# Editing a nanobody against an XRE family regulator

The target was an XRE family transcriptional regulator from Parafrankia sp. EUN1f.

Target sequence, possibly one domain of the protein: MMAVMASTTVRVDGTEIRRRRIWLRYPQREMAAKIGMDQGYLSRLECGRRDRVSVQMLARIEAHLGRLDEPASTPRPSIPVESS

Starting nanobody, numbered sequentially along the chain: QVQLVESGGGLVQTGGSLRLSCAASGRTSGISTMGWFRQAPGKEREFVSSILSIGGRTFYANSVKGRFTISRDNAKNTVYLQMNSLKAEDTAVYYCAASDELILYGSKESDYDYWGQGTQVTVSS

The two are predicted to dock like this:
Amino acid sequence: MMAVMASTTVRVDGTEIRRRRIWLRYPQREMAAKIGMDQGYLSRLECGRRDRVSVQMLARIEAHLGRLDEPASTPRPSIPVESS
Amino acid sequence: QVQLVESGGGLVQTGGSLRLSCAASGRTSGISTMGWFRQAPGKEREFVSSILSIGGRTFYANSVKGRFTISRDNAKNTVYLQMNSLKAEDTAVYYCAASDELILYGSKESDYDYWGQGTQVTVSS
């Protein structure tokens, strides 16, 4: 019998993830595939219905979007209304 | 179940330095994020800095980057805010805050479960 251990998770700001992905013109489906996340989960993360990722998944997100602790280092246009 | 006590506030000249301390007591083993907020008279309380218990990753408001440094002494359950190159705009009551969760860039008041009473920092020329 194998015990399932919960991985360490971190709360993240999905709004910032969305802003950076859109700024980079990175299609949501393509990013989800590259980081190994279900696209539906990425969509819920970006709209705020989910706010947790594993520490390992955070590292993959940051490899594609840059460190999320730099929220004002780049000029920030208003996030456009978009279809998900 | 967690008490936070700030110290180290005071009056300092523009360009000067202060070091704030926040000592945590009570049920501290669950604390995973600690941070500093500040509130100037007539303004909303704003995020200053935070630090994660795992990895020691730090976060700063843009207005204090390069001037303030947050650090943590896990053996003492104490967080520090070293404030250098102080400006008149840094005058505020500084609050220590803590959360039971790891929170990446925990800049919202609602991210934190426990709060200290605040310590006054006054920067004058």

Every structure and binding outcome described here was computed, and none was measured.

## 1. I103T+L104Q+Y105R

The predicted grip of the I103T+L104Q+Y105R candidate on the target loosened sharply. In the parent's CDR3, Ile103 lay against target Arg11 and Tyr105 against target Pro71. Between them, Leu104 made a backbone hydrogen bond with target Arg11 and set its side chain among target Val12, Leu58 and Leu68.

The candidate could not be placed reliably on the target. A polar glutamine among those hydrocarbon side chains was a plausible cause, but the edits were not separated. The starting design remained the parent.

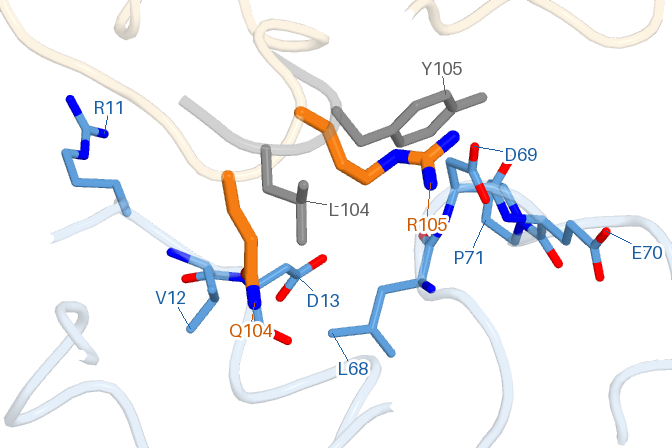
L104Q+Y105R overlaid on the parent's pose near target Arg11, Val12, Leu68 and Pro71, with old side chains gray, new ones orange and target residues blue. Each close-up shows one of several predicted models, with close polar atoms joined by dashes; the description keeps to bonds found in a majority of the models.

## 2. T58P+F59L+D111N

Prediction for T58P+F59L+D111N versus the parent: far worse. In the parent's CDR2, Thr58 grazed target Asp69 and Phe59 rested against it, while Asp111 of CDR3 formed a salt bridge with target Arg11. No trustworthy complex emerged for the candidate. Removing the charge at binder position 111 may have mattered, as may the backbone restriction of proline or the loss of the aromatic ring. The edits were dropped.

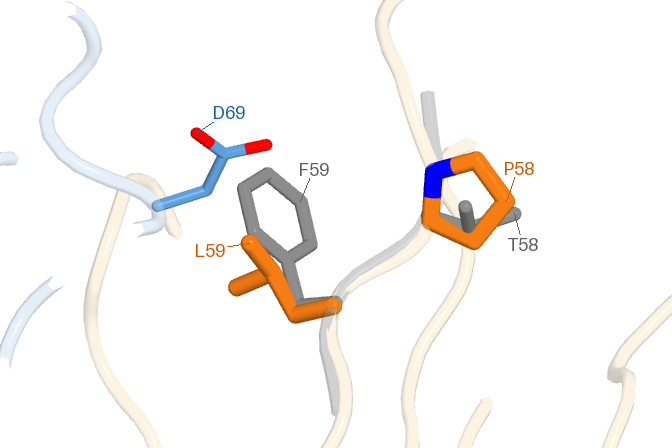
T58P+F59L overlaid on the parent's pose beside target Asp69.

## 3. L102N+Y105K

L102N+Y105K was a predicted gain for binding. In CDR3, Asn102 kept the leucine's contact with target Val10 and its backbone hydrogen bond with target Arg11, and added a hydrogen bond to the backbone of target Thr9. Binder Lys105 lay against target Asp69, whereas the tyrosine had met target Pro71. Binder Leu104 also picked up contact with that aspartate.

An amide suits exposed backbone and a lysine suits an acidic neighbor, so either edit could have helped. This candidate became the parent.

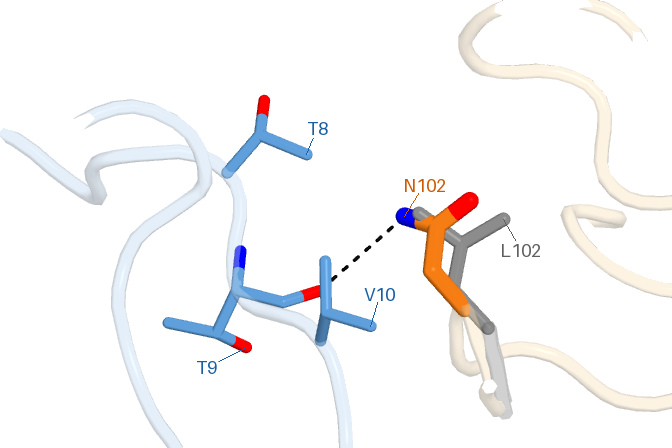
L102N beside target Thr8, Thr9 and Val10.

## 4. R57H

With R57H, the modelled hold on the target became much looser. Arg57 in the parent's CDR2 had formed salt bridges with target Glu62 and Asp69, despite the nearby positive charge of target Arg67. The histidine candidate had no dependable placement. Histidine is shorter and mostly uncharged at neutral pH, so it probably could not replace those interactions. The parent kept Arg57.

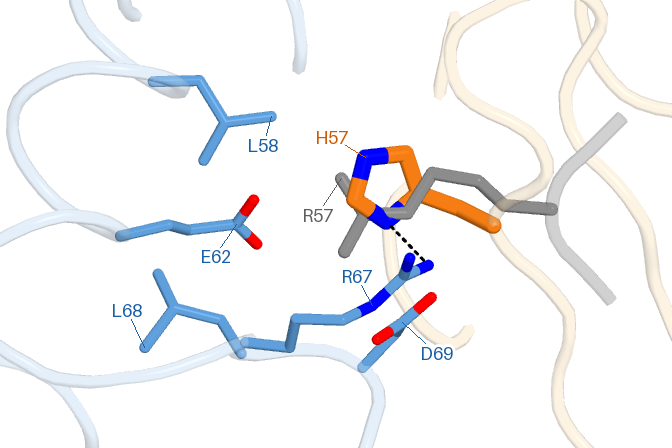
R57H with target Leu58, Glu62, Arg67, Leu68 and Asp69.

## 5. G30S+S32G+G56D

Prediction for G30S+S32G+G56D versus the parent: better. Binder positions 30 and 32, in CDR1, had no consistent contact with the target before or after. In CDR2, Gly56 had none either, while the new Asp56 just brushed target Arg67.

A carboxylate near that arginine may have been favorable, and moving a glycine within CDR1 may have changed the loop's shape, but so light a contact did not settle the cause. All three edits were carried forward.

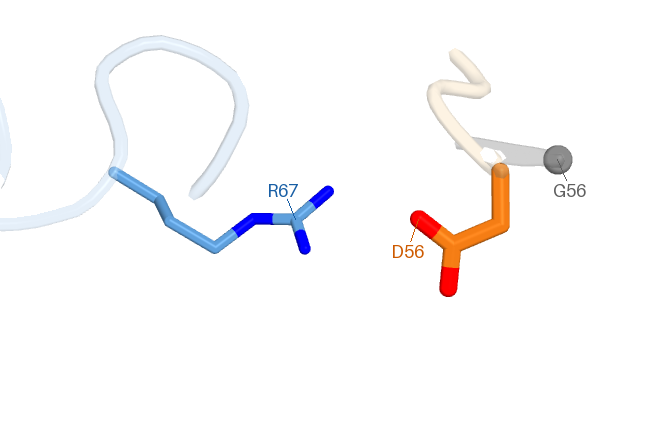
G56D beside target Arg67.

## 6. D56Q+E101T+L104F

D56Q+E101T+L104F was a large loss for predicted binding. The edits removed the charge of binder Asp56, near target Arg67, and of CDR3 Glu101, which had formed salt bridges with target Arg11 and Arg52. They also put a rigid ring where binder Leu104 had fitted against target Val12, Leu68 and Asp69.

The candidate's position on the target was uncertain, leaving lost charge pairing and crowding as possible explanations. The parent was retained.

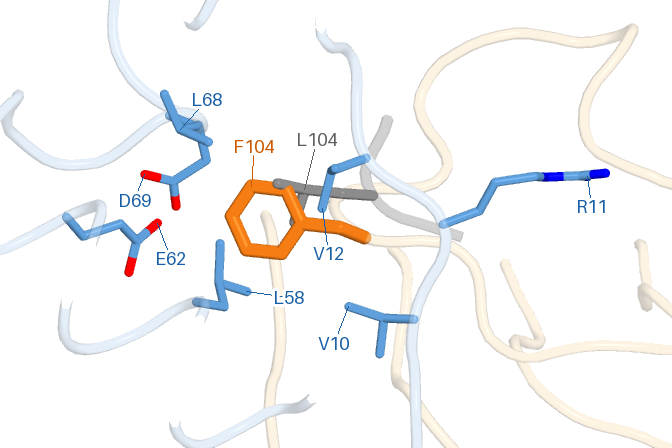
L104F among target Val10, Arg11, Val12, Leu58, Leu68 and Asp69.

## 7. D56H+T58N+E101Y

The computed grip of the D56H+T58N+E101Y candidate loosened. Binder Tyr101 leaned on target Arg11 and Arg52 in place of the glutamate's salt bridges. In CDR2, His56 lost the aspartate's light touch on target Arg67, while Asn58 skimmed that arginine as well as target Asp69.

Elsewhere, binder Asp111 lost its salt bridge with target Arg11, binder Asn102 its hydrogen bond to target Thr9, and binder Arg57 its packing against target Arg67. Binder Ser29 gained a hydrogen bond to the backbone of target Val4, and binder Leu52 and Phe59 settled against target Val10 and Asp69, respectively. These additions apparently did not repay the losses, and the edits were discarded.

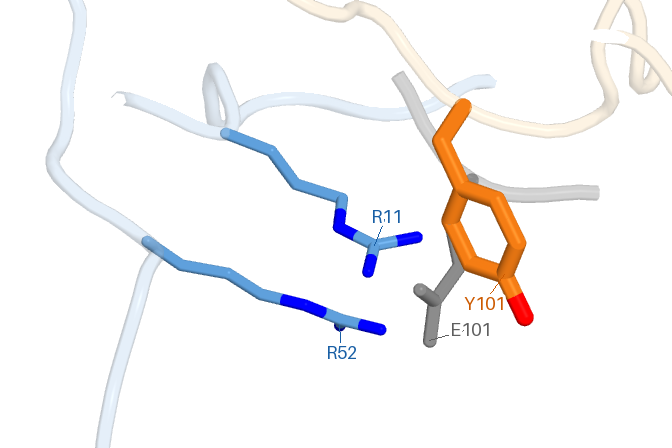
E101Y with target Arg11 and Arg52.

## 8. I54L+N102L+K105R

Prediction for I54L+N102L+K105R versus the parent: worse. In CDR2, Ile54 had only grazed target Val10 and Val55, and Leu54 made fuller contact with the latter. Restoring binder Leu102 removed the hydrogen bond to target Thr9. Binder Arg105 stayed against target Asp69 and added packing and a hydrogen bond to the backbone at target Leu68, but came close to target Arg20.

The missing hydrogen bond or repulsion between the arginines could have outweighed the new contacts. The parent stood.

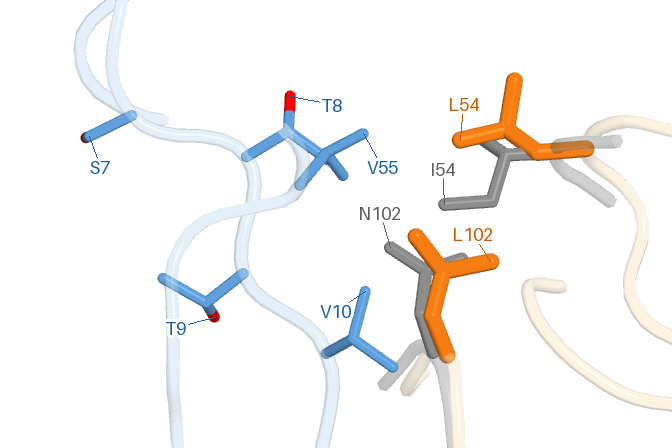
I54L+N102L near target Thr9, Val10 and Val55.

## 9. N102L+D111G

N102L+D111G was a heavy loss for modelled binding. It removed the binder side chains that had hydrogen-bonded to target Thr9 and formed a salt bridge with target Arg11, and no reliable binding arrangement was found. As in candidate 2, replacing binder Asp111 accompanied a large drop. That suggested its charge mattered, although neither candidate isolated it. Neither edit was kept.

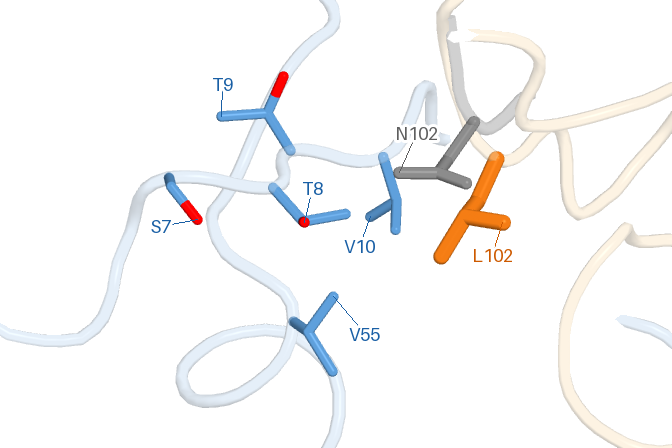
N102L with target Ser7, Thr8, Thr9, Val10 and Val55.

## 10. L104M

L104M loosened the nanobody's predicted grip. Binder Met104 preserved the backbone hydrogen bond with target Arg11 and the contacts with target Val12 and Leu68. It also reached target Val10 and Leu58, but neither it nor binder Lys105 now rested on target Asp69, which met binder Phe59 instead.

Hydrophobic character alone seemed insufficient here, and branched leucine may have fitted better than the more flexible methionine. Leu104 stayed in the parent.

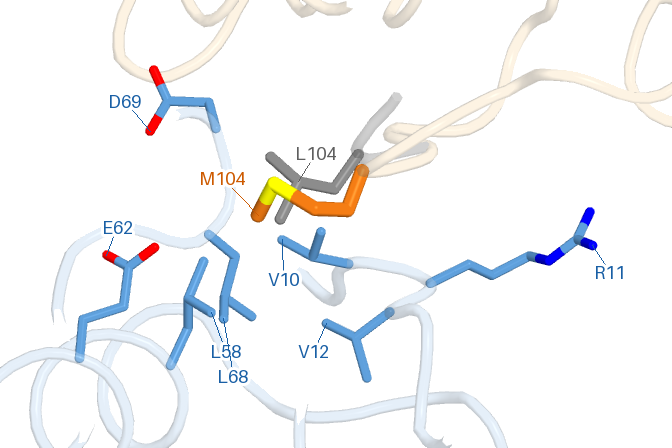
L104M among target Val10, Val12, Leu58, Leu68 and Asp69.

## 11. L52R+D56E

Prediction for L52R+D56E versus the parent: far worse. These CDR2 positions had been at the margin of the interface, with Leu52 just reaching target Val10 and Asp56 just reaching target Arg67. The candidate gave no convincing pose, and such faint contacts did not explain the size of the drop. A bulky charge beside a hydrophobic surface was one possibility. The parent was unchanged.

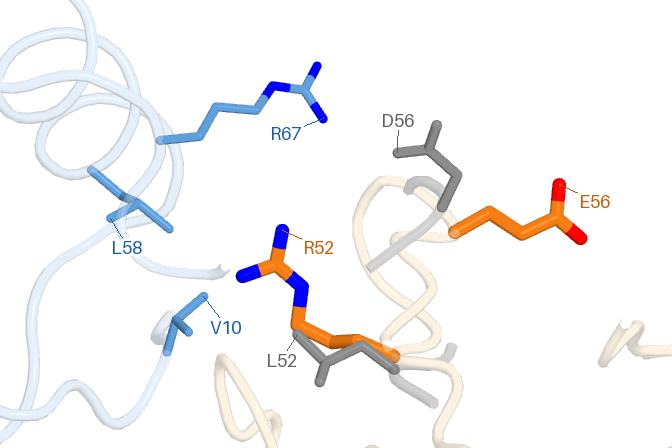
L52R+D56E near target Val10, Leu58 and Arg67.

## 12. G55L

G55L was a gain for predicted binding. Gly55 in the binder's CDR2 had made no lasting contact, whereas the leucine lightly touched target Val10 on a strand and target Val55 and Leu58 in a helical region. It probably helped cover this hydrophobic patch, though it may also have stiffened the loop. The gain belonged to this single edit, and the candidate became the parent.

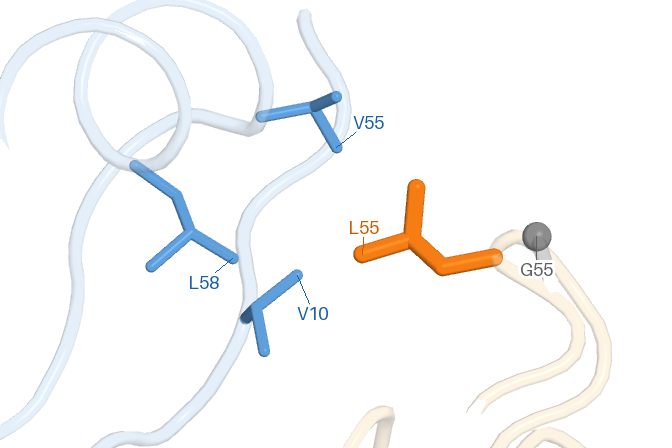
G55L with target Val10, Val55 and Leu58.

## 13. I103L

The expected grip of the I103L candidate neither tightened nor loosened appreciably. Binder Leu103 lay against target Arg11 as the isoleucine had. Binder Lys105 gained a hydrogen bond to the backbone of target Leu68, while binder Glu101 lost its salt bridge with target Arg11. Either isomer appeared able to cover the arginine, and the other changes may have offset each other. The parent kept Ile103.

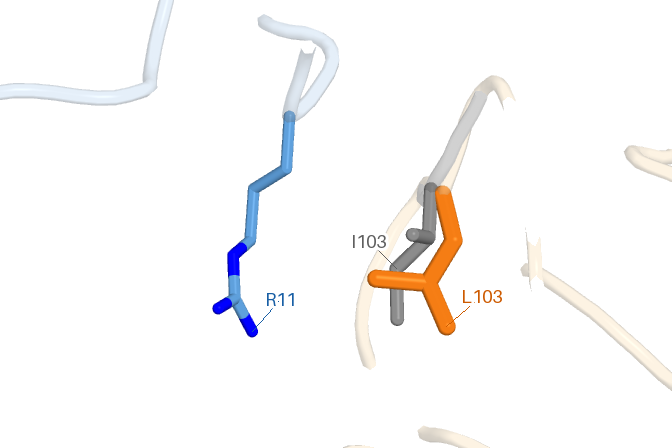
I103L beside target Arg11.

## 14. K105R

Prediction for K105R versus the parent: worse. Like the lysine, binder Arg105 rested on target Asp69. It added a salt bridge with target Glu16 but also approached target Arg20, as in candidate 8. Repulsion there, or a poorer fit of the broad guanidinium group, may have cost more than the salt bridge returned. Binder Lys105 was retained.

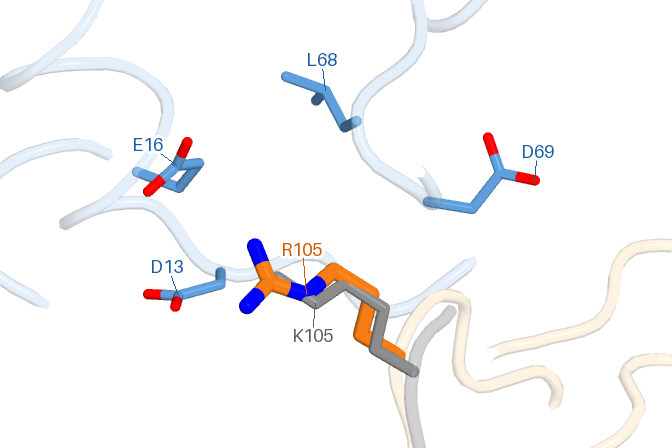
K105R with target Asp13, Glu16, Leu68 and Asp69.

## 15. R57K

R57K was a large predicted loss for binding. Binder Lys57 still formed salt bridges with target Glu62 and Asp69. It remained near the charge of target Arg67 but no longer packed against that residue, and binder Lys105 lost its contact with target Asp69.

Positive charge alone therefore seemed inadequate. Arginine's flat guanidinium may have supplied packing and hydrogen-bond geometry that lysine could not, though the contact changes were modest for so large a drop. The edit was dropped.

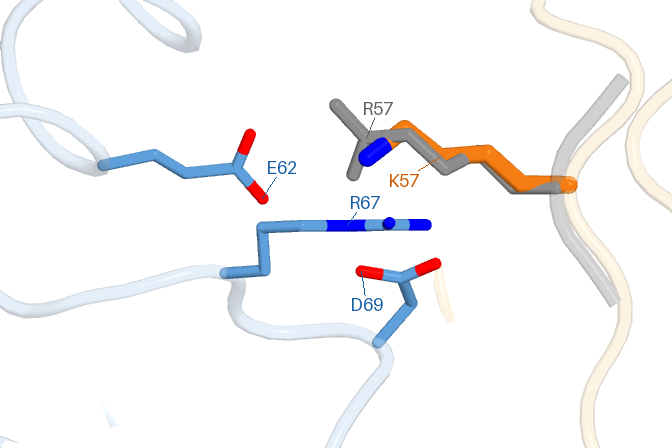
R57K with target Glu62, Arg67 and Asp69.

## 16. R57Y

The modelled grip of the R57Y candidate loosened greatly. Binder Tyr57 lay against target Glu62, Arg67 and Asp69 and hydrogen-bonded to the glutamate, but the salt bridges were gone. Binder Leu104 lost contact with target Leu58, while binder Lys105 gained a hydrogen bond to the backbone of target Leu68 and came near target Arg20.

Together with histidine and lysine, this suggested that the position needed both arginine's charge and its shape. The parent was kept.

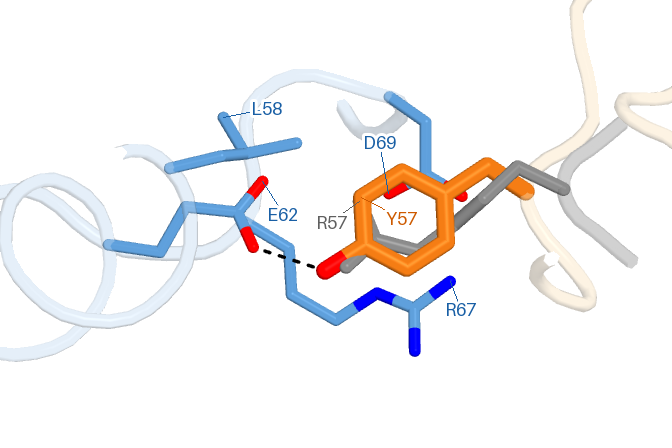
R57Y with target Leu58, Glu62, Arg67 and Asp69.

## Final design

Candidate 12 was the best overall. It carried G30S+S32G+G55L+G56D+L102N+Y105K, had a confidently modelled interface, and was predicted to bind far better than the starting nanobody.

Final sequence: QVQLVESGGGLVQTGGSLRLSCAASGRTSSIGTMGWFRQAPGKEREFVSSILSILDRTFYANSVKGRFTISRDNAKNTVYLQMNSLKAEDTAVYYCAASDENILKGSKESDYDYWGQGTQVTVSS

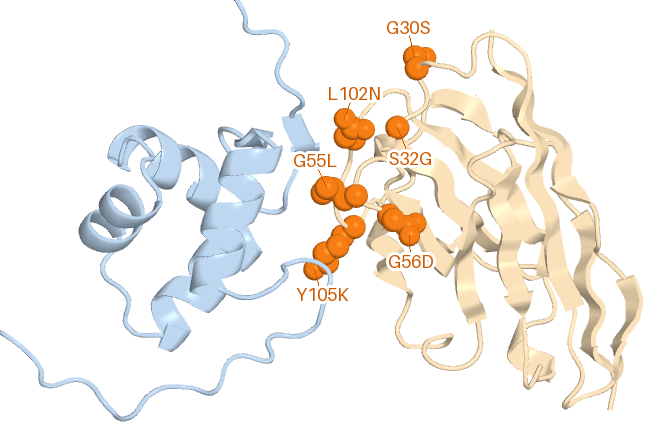
The final complex, with the target pale blue, the binder pale orange and side chains that differ from the start as orange spheres.

## What the predictions favored

CDR3 carried most of the interface, with binder positions 102 and 104 pairing backbone to backbone with the target strand at Arg11. The predictions favored leucine at 104, against target Val12, Leu58 and Leu68, and accepted isoleucine or leucine at 103. Binder Asn102 and Lys105 were favored as a pair, meeting the backbone of target Thr9 and target Asp69, respectively. Acidic side chains at binder 101 and 111 complemented target Arg11, with the former also reaching target Arg52, although they were only replaced alongside other edits.

In CDR2, the predictions strongly favored arginine at 57, bridging target Glu62 and Asp69, and preferred leucine to glycine at 55, beside the hydrophobic patch. Binder Asp56 was supported only together with the CDR1 edits.

The single edits to avoid, by prediction, were histidine, lysine or tyrosine at binder 57, methionine at 104 and arginine at 105. Combinations that removed the CDR3 acids, put glutamine or phenylalanine at 104, or joined L52R with D56E also fared poorly. Preserving charge or hydrophobicity was often insufficient, and the predictions appeared to favor a matching side-chain shape as well.